# Antibody Fv design against CDGSH iron sulfur domain 3

The target was mammalian CDGSH iron sulfur domain 3: MPKDSLWKTSSREITGGRGGPECRLKQKPLIAQKTPIKVELKGGKRYKWCVCGRSKNQPFCDGSHLFQGTGLFPLWFKVKENRTVSLCTCKATQKPPYCDGTHKSQKIQCAQVGSPL

The starting antibody Fv, with its heavy (H:) and light (L:) chains each numbered sequentially, was: VH: DVQLQESGPSLVKPSQTLSLTCSVTGDSITFGYWSWIRKFPGNRLEYMGFVNHDDVTDYNPSLKSRISITRDTSKNQYYLDLNSVTTEDTATYYCANIDKNYWGQGTLVTVSA VL: DIVLTQSPATLSVTPGNSVSLSCRASQSISNELHWYQQKSHESPRLLIKYVSYLLSGIPSRFSGSGSGTDFTLSINSVETEDFGMYFCQQDKTDLLTFGGGTKLEIK

Here is the predicted structure of the unmutated complex.
């Protein structure tokens, strides 16, 4: 299974908490939306960008990665000063958490919302 | 394989500046959160702070005016400067990226006259 | 700052027995509690994220539980390779903090 370098977490691909020696495949992020979301961020405040694409509070984490056992964890980030930024919702950006235009690609535009990358 | 390697002096005199380099191979520091963490004698771990891909820094308030974390993406390195050290700054210093679970092997820095 | 208090400070165990290590937070950190192991002369090794998510490559004898302020790392049937320091770490607040550690040693 190739590892997704954009979503590198501290986790390995073994399911925890249930005691079995089962190897679960790390799930791919879901395309949450095909256009970024502009948000106003406060400088110095920590935010958690949704990596898994399953959050009901896009573009931010709502804890769904834990309840669904995806192995995809939120990305912490801060900005230096107050500013409005565009945050990725397709989950395929090469500059997480920021939109880099990847959502405009044929792969993303032809895919269904909610489908894995 | 990704490797983080600390380098710098192992002995620093009180009131001087402790300066360390983290050299990163196998991944780019252009994005992400690049941290310093130290372990004191007695095994207490302390998060010191980070620098990120927007050159945003965040420092432990206990180190506030004494600490600076910077980076040089052309060298794929990031740095710790800790000013005005005392013997209480004697510790093993780790560079780390917590989100990616990258850790250096650590370097012991002793502060003594 | 959020203080994480780990107990006991030292836990002596005969290999094959099971142990539980406690971590208590000074205020609620929801489920944002992670567990590390550190053996002598090694870097910290992440075992568990978000209370109970066992990382790939970590033996299934490790498990975690708890929420809010009280958290437990359990090791079922301790093996000789498990001796070392164990730290909890929280990232609920802007300042990441570690617990004081529990030394797991051979009885």
């Amino acid at each position: 299974m190739p590892k997704d370098s954009l979503w590198k977490t501290s986790s390995r691909e073994i399911t925890g908490g249930r005691g079995g020696p089962e190897c679960r495949l790390k799930q791919k992020p879901l395309i949450a939306q095909k256009t970024p979301i502009k948000v106003e961020l406060k400088g110095g405040k920590r935010y958690k960008w949704c990596v898994c694409g399953r959050s009901k509070n896009q573009p931010f984490c709502d804890g769904s990665h834990l309840f669904q056992g995806t192995g995809l964890f939120p990305l912490w980030f801060k900005v230096k000063e107050n500013r409005t930024v565009s945050l990725c919702t397709c989950k395929a950006t090469q500059k997480p958490p920021y939109c880099d235009g990847t959502h405009k690609s044929q792969k993303i535009q032809c895919a269904q919302v909610g489908s894995p990358l | 394989d990704v490797q983080l390697q600390e380098s710098g002096p192992s002995l620093v005199k009180p009131s001087q500046t402790l300066s360390l380099t983290c050299s990163v191979t196998g991944d780019s520091i252009t994005f992400g959160y690049w941290s310093w963490i130290r372990k004191f004698p007695g095994n207490r771990l302390e998060y010191m702070g980070f620098v990120n891909h927007d050159d945003v820094t965040d420092y432990n308030p206990s180190l506030k005016s004494r600490i600076s974390i910077t980076r040089d993406t052309s060298k794929n390195q990031y740095y710790l400067d800790l000013n005005s050290v005392t013997t209480e700054d004697t510790a093993t210093y780790y560079c780390a990226n917590i989100d990616k679970n990258y850790w250096g092997q650590g370097t012991l820095v002793t502060v003594s006259a | 700052d959020i203080v994480l208090t780990q107990s006991p400070a030292t836990l002596s165990v005969t290999p094959g027995n099971s142990v539980s290590l406690s971590c208590r937070a000074s205020q609620s950190i929801s489920n944002e509690l992670h567990w590390y192991q550190q053996k002598s002369h090694e870097s910290p090794r992440l075992l568990i994220k978000y209370v109970s998510y066992l990382l790939s490559g970590i033996p299934s004898r490790f498990s975690g539980s708890g929420s809010g302020t009280d958290f437990t790392l359990s090791i079922n049937s301790v093996e000789t390779e498990d001796f070392g320091m164990y730290f909890c770490q929280q990232d609920k607040t802007d300042l990441l903090t570690f617990g004081g550690g529990t030394k797991l040693e051979i009885k």

All the structures and outcomes described here were predicted by computation, and none was measured in a laboratory.

1. The first mutant, H:D27Y+H:V56L, was a far better predicted binder than the starting design. In CDR-H1, H:D27 had grazed target K8, whereas the tyrosine made no lasting contact. In CDR-H2, H:V56 had rested against target V79 and K80, and the leucine lay against K78 and K80 instead. Its longer reach may suit the hydrocarbon stems of these lysines. However, the Fv also moved and H:Y33 lost contact with target W76, so neither replacement could take sole credit. This mutant became the baseline.

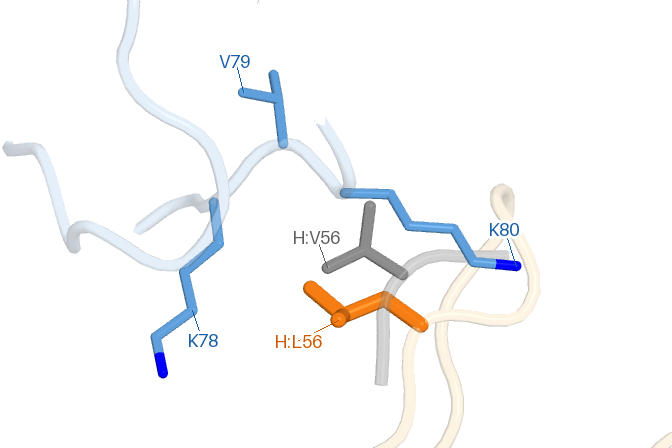
H:V56L beside target K78, V79 and K80, with the old side chain in gray, the new one in orange and target residues in blue. Each close-up shows one of several predicted models, with close polar atoms joined by dashes; the discussion ignores those that don't recur across predictions.

2. H:Y33I+L:T93S gave a better predicted binder. In CDR-H1, H:Y33 had touched target F77 and hydrogen-bonded to the K78 backbone, while isoleucine settled against W76. In CDR-L3, L:S93 kept the threonine's backbone hydrogen bond to target R46. As the Fv repositioned, H:N52 bonded to the target K78 backbone, H:H53 bonded to target Y98, and H:D54 met target V79. A better-seated CDR-H2 may explain the gain, and both replacements were carried forward.

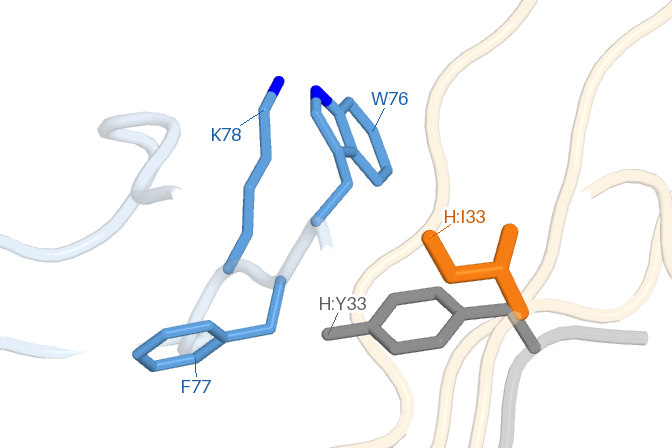
H:Y33I with target W76, F77 and K78.

3. A far poorer predicted binder came from H:L56V+L:D91T. The valine touched target V79 as well as the leucine's partners, K78 and K80, and L:T91 in CDR-L3 preserved the backbone bond to target R46. L:L96 gained contact with target W76, but H:D54 lost its contact with target V79 and its bond to the K80 backbone. That loosening, or the removal of an acid near a basic surface, could have been the cost. The baseline stood.

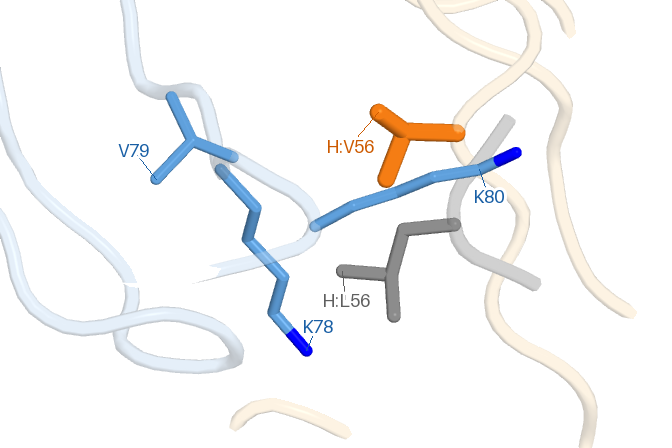
H:L56V with target K78, V79 and K80.

4. L:S56P+L:D94L was also a much poorer predicted binder and was dropped. L:S56 in CDR-L2 had only brushed target E22, C23 and R24, while L:D94 in CDR-L3 had formed a salt bridge with target K78. The mutant could not be placed reliably on the target, so its contacts were unknown. Leucine cannot make that bridge and proline restricts the backbone, so either might have hurt.

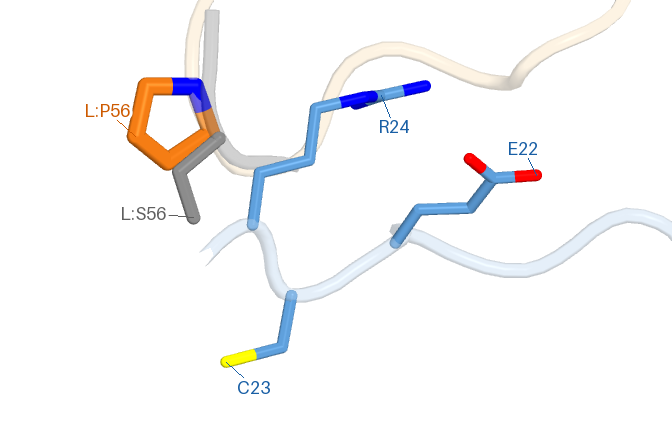
L:S56P superimposed on the baseline pose, near target E22, C23 and R24.

5. With H:L56V+L:D94A, the Fv became a far poorer predicted binder. The replacements shortened the leucine lying against target K78 and K80 and removed an acid paired with K78. No dependable binding geometry emerged, but weakening two partners of the same lysine was a plausible cause. Neither replacement was kept.

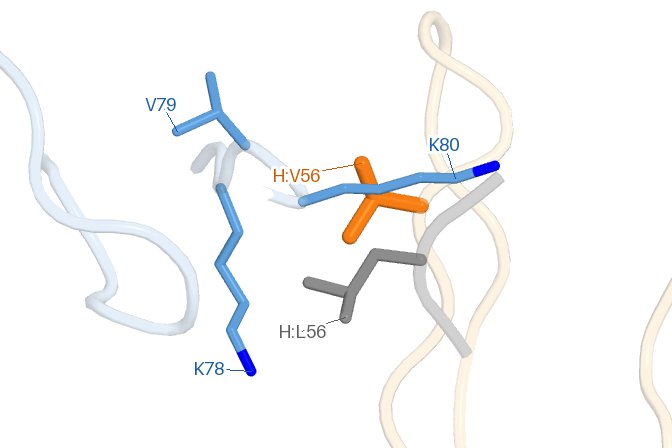
H:L56V alongside target K78, V79 and K80.

6. H:N52R+L:L55I proved a far poorer predicted binder, leaving the baseline unchanged. H:N52 in CDR-H2 had hydrogen-bonded to the target K78 backbone, and L:L55 in CDR-L2 had bonded through its own backbone to target R24. The new complex was too uncertain to interpret. A long, positive arginine probably fitted badly beside the target's lysines, although the isoleucine may have contributed.

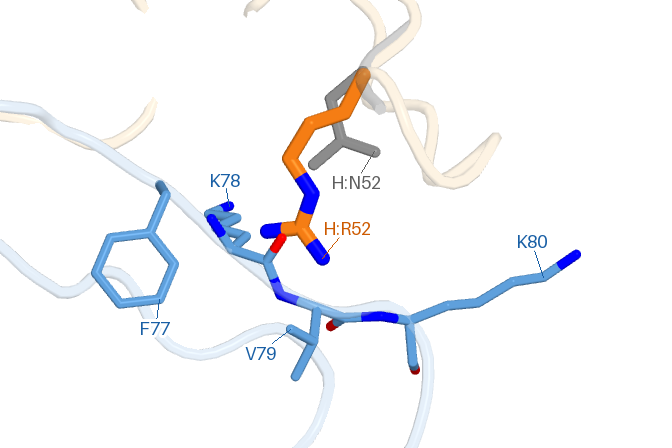
H:N52R overlaid on the baseline pose, with target F77, K78, V79 and K80.

7. H:I33D+H:D99Q made a better predicted binder. Both positions faced target W76. H:I33 had leaned on it, whereas the new aspartate only skimmed it. In CDR-H3 the reverse happened: H:D99 had scarcely reached the tryptophan, but glutamine lay against it and hydrogen-bonded to its backbone. The longer side chain, with an amide able to donate a hydrogen bond, may have more than repaid the lost isoleucine contact. The two replacements entered the baseline together.

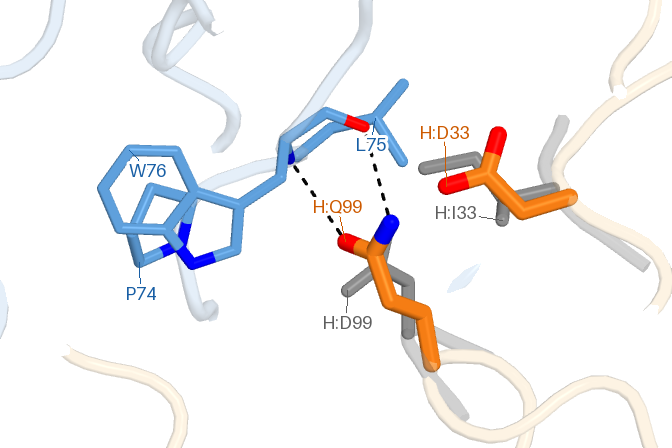
H:I33D+H:D99Q with target P74, L75 and W76.

8. The mutant H:S28R+H:N52S was a poorer predicted binder than this new baseline. Neither serine nor arginine at H:28 in CDR-H1 engaged the target consistently. H:S52 lost the asparagine's bond to the target K78 backbone, and H:D54 lost its bond to the target K80 backbone, although H:L56 picked up target V79. Serine was perhaps too short to hold CDR-H2 against this stretch of main chain. The pair was set aside.

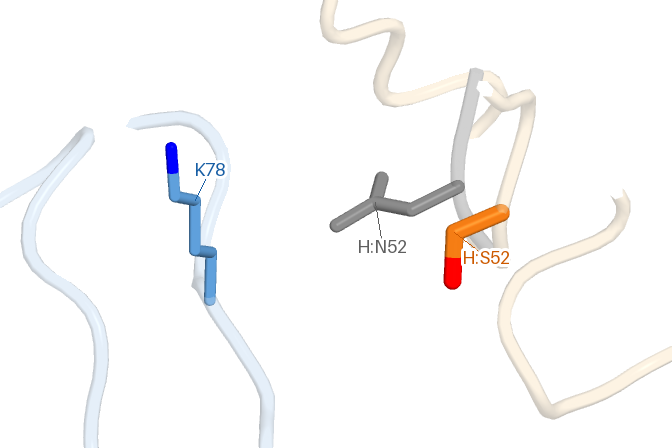
H:N52S with target K78.

9. H:N52D+L:E32L yielded a much poorer predicted binder and went no further. It altered both the amide bonded to the target K78 backbone and the CDR-L1 glutamate that formed a salt bridge with target K48. With no trustworthy model of the complex, only chemistry offered an explanation: aspartate lacks asparagine's side-chain hydrogen-bond donor, and leucine has no charge to pair with a lysine.

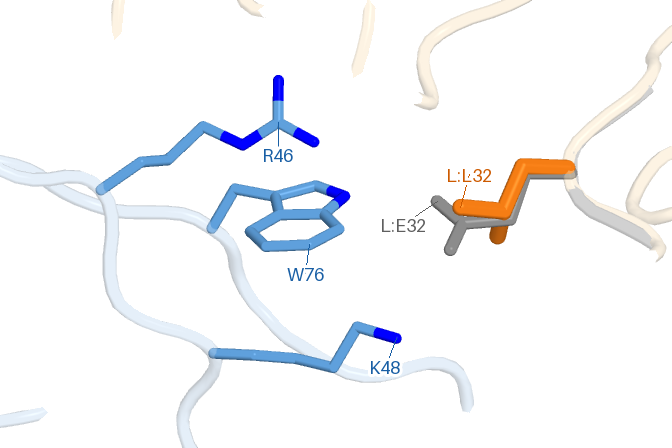
L:E32L placed on the baseline pose, with target R46, K48 and W76.

10. H:D33E+H:L56S was a far poorer predicted binder, so the baseline remained. Where H:D33 had skimmed target W76, glutamate brushed R46, W76, F77 and K78 without gripping any. H:S56 kept the leucine's contact with target K80 but lost K78. The Fv moved, allowing L:D91 to pair with target K48 and L:L96 to meet target W76. In exchange, H:F31, H:H53 and H:D54 lost target K95, Y98 and R83, respectively, and these heavy-chain losses seemed to outweigh the gains.

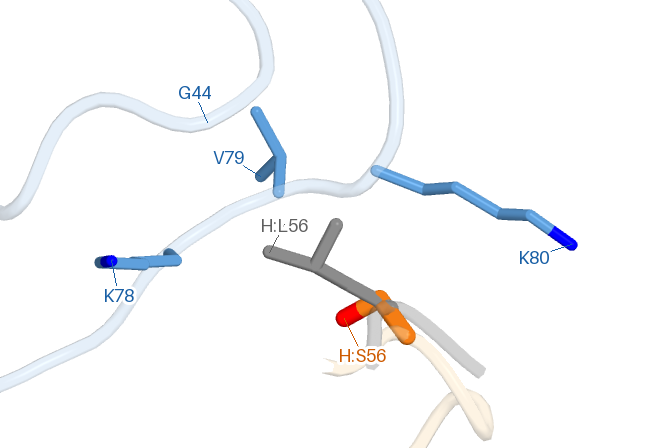
H:L56S with target G44, K78, V79 and K80.

11. H:D55T+L:S56D was about as good a predicted binder as the baseline. At H:55 in CDR-H2, both side chains only grazed target K80. L:S56 had no persistent partner in the baseline, whereas aspartate formed a salt bridge with target R24, and L:Y53 gained target T70 as the Fv adjusted. The contacts did not explain why these additions brought no benefit, and neither replacement was adopted.

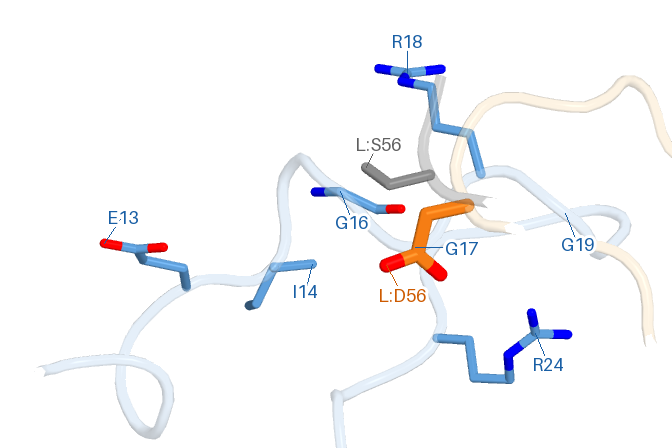
L:S56D with target R24 and nearby residues including E13, I14 and R18.

12. Combining H:H53V+H:Q99Y produced a far poorer predicted binder. H:H53 in CDR-H2 had both pressed against target Y98 and hydrogen-bonded to it, and valine did neither. H:Y99 gave up the glutamine's hold on target W76, lying along F73, P74 and L75 and bonding to the F73 backbone. H:N52 and H:D54 also lost their bonds to the target backbone. The bulky ring, the missing histidine or both may have unseated CDR-H2, and the mutant was discarded.

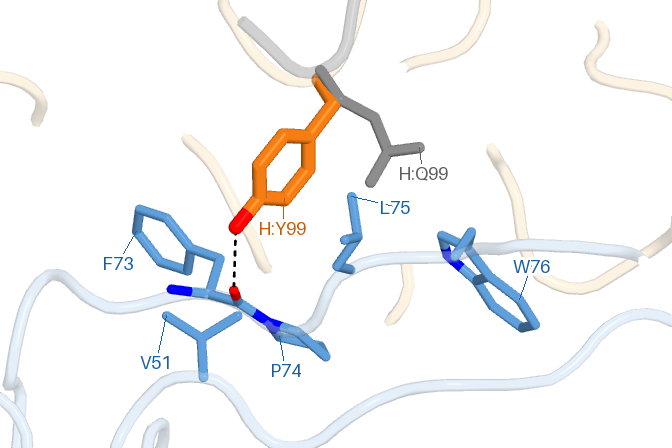
H:Q99Y with target V51, F73, P74, L75 and W76.

13. H:F31K+H:Q99N was likewise a much poorer predicted binder and was not retained. H:F31 in CDR-H1 had rested on target K95, but the lysine found no stable partner, possibly because like charges repel. H:N99 only brushed target L75 and W76, without the glutamine's bond to the W76 backbone. Asparagine carries the same amide on a shorter stem, which suggested that reach mattered here.

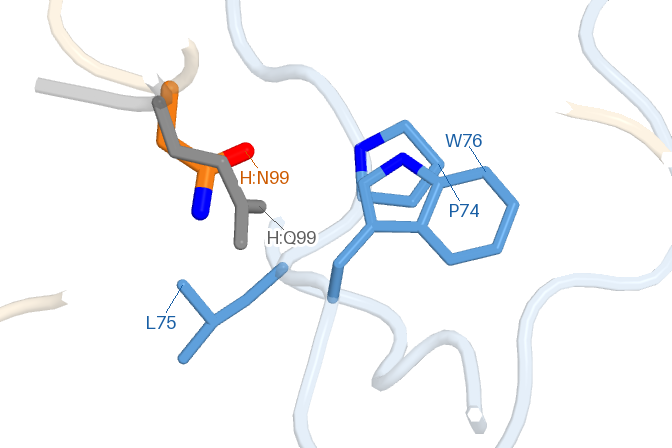
H:Q99N with target P74, L75 and W76.

14. H:Y27V+H:L56I resulted in a far poorer predicted binder. Neither residue at H:27 held the target, and H:I56 added target V79 to the leucine's contacts with K78 and K80. As the Fv moved, H:D58 and L:D91 gained interactions, but H:F31, H:N52 and H:H53 lost theirs with target K95, K78 and Y98, respectively. Isoleucine, like valine, branches close to the backbone and may fit H:56 less well, though neither was tested alone. The baseline held.

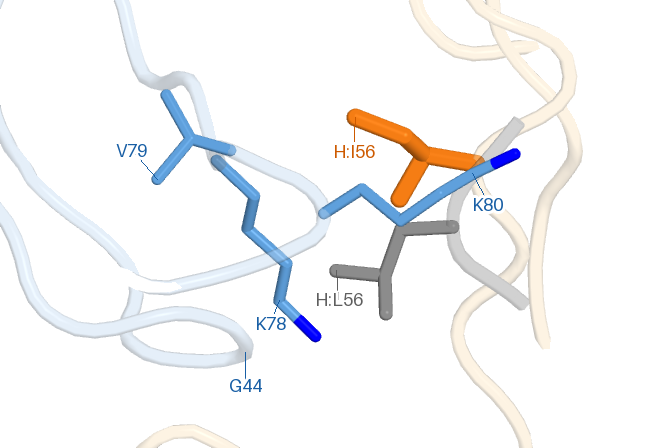
H:L56I with target G44, K78, V79 and K80.

15. The light-chain pair L:K49Y+L:Y53N was a far poorer predicted binder and was left behind. At framework position L:49, tyrosine contacted target F73 just as lysine had. In CDR-L2, L:Y53 had spread across target R24, G69, G71 and F73, whereas asparagine made only glancing contact with L66 and F73. A broad ring probably covers this glycine-rich, aromatic patch better than a small amide, though either replacement could have caused the accompanying movement of the Fv.

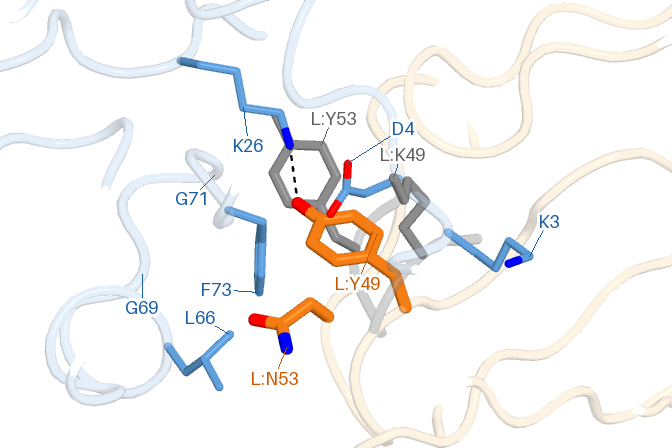
L:K49Y+L:Y53N with target residues including L66, G69, G71 and F73.

16. H:N52S+L:S56D gave a poorer predicted binder and did not displace the baseline. Unlike the serine before it, L:D56 touched target G16 and formed salt bridges with R24 and K26. However, the bonds from H:52 and H:54 to the backbone of target K78 and K80 disappeared, as in mutant 8. That repeated pattern pointed to H:N52S as the likelier cause, especially since L:S56D had been tolerated in mutant 11.

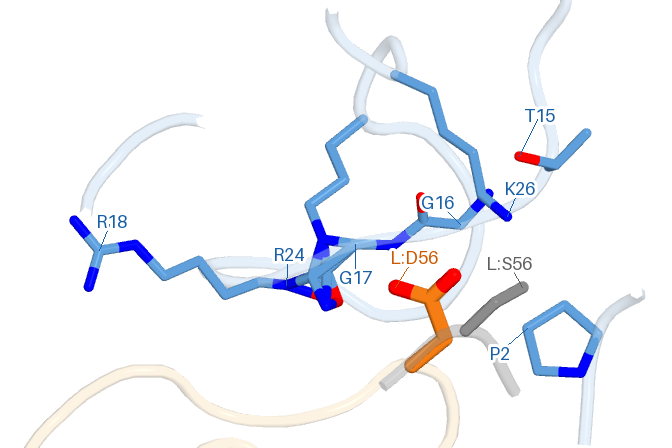
L:S56D with target residues including G16, R24 and K26.

17. L:N31F+L:D94Q was a much poorer predicted binder and was not kept. In CDR-L1, L:N31 had grazed target L66, while phenylalanine reached C61, D62, G63 and H65. L:D94 had formed salt bridges with target R46 and K78; glutamine instead lay against K45 and R46 and hydrogen-bonded with R46. Despite further gains elsewhere, the repositioned Fv lost the contacts of H:F31, H:N52 and H:H53 with target K95, K78 and Y98. The added surface apparently could not replace these interactions and the salt bridges.

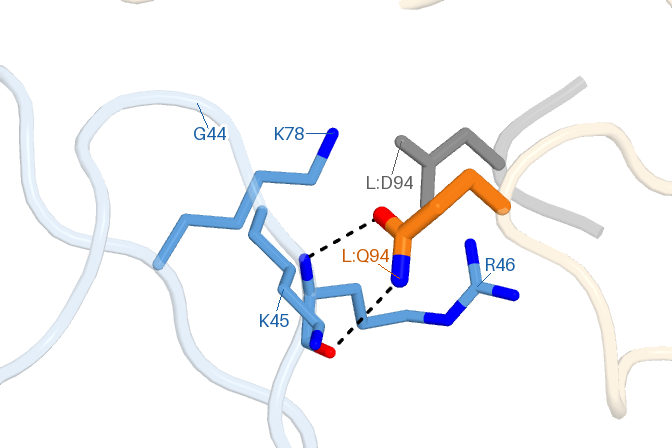
L:D94Q with target G44, K45, R46 and K78.

The best design overall was mutant 7, a far better predicted binder than the start, with a confidently modelled interface. It differed from the starting Fv by H:D27Y+H:Y33D+H:V56L+H:D99Q+L:T93S.

Its sequence was: VH: DVQLQESGPSLVKPSQTLSLTCSVTGYSITFGDWSWIRKFPGNRLEYMGFVNHDDLTDYNPSLKSRISITRDTSKNQYYLDLNSVTTEDTATYYCANIQKNYWGQGTLVTVSA VL: DIVLTQSPATLSVTPGNSVSLSCRASQSISNELHWYQQKSHESPRLLIKYVSYLLSGIPSRFSGSGSGTDFTLSINSVETEDFGMYFCQQDKSDLLTFGGGTKLEIK

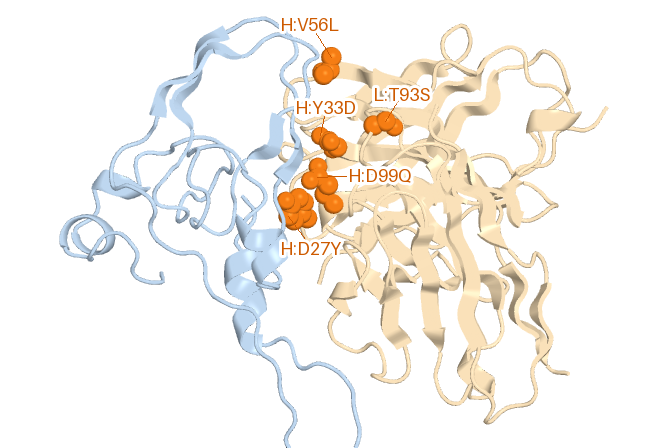
The whole final complex, with the target in pale blue, the binder in pale orange and side chains that differ from the start as orange spheres.

So what did this target want? Replacements always came in pairs, so preferences at single positions remained inferences. On the heavy chain, the predictions favored polar side chains able to reach the target's backbone: H:Q99 at W76, H:N52 at K78 and H:D54 at K80, with that aspartate also pairing with target R83. Around them they favored leucine at H:56 against the target's lysines, and rings at H:F31 and H:H53 against target K95 and Y98.

On the light chain, the predictions favored aromatic L:Y50 and L:Y53 over the target F73 patch, and a backbone at L:91 to L:93 placed to hydrogen-bond with target R46. Acids complemented the basic surface, with L:E32 at target K48, L:D94 at target R46 and K78, and the heavy chain's H:D58 also at K78.

The predictions went against mutants that neutralized L:E32 or L:D94, replaced H:N52, put valine, isoleucine or serine at H:56, gave H:99 a shorter amide or a bulky ring, or removed the contacting rings. Extra salt bridges from L:56 brought no evident gain. Above all, the predictions favored keeping CDR-H2 seated against the target over adding contacts elsewhere.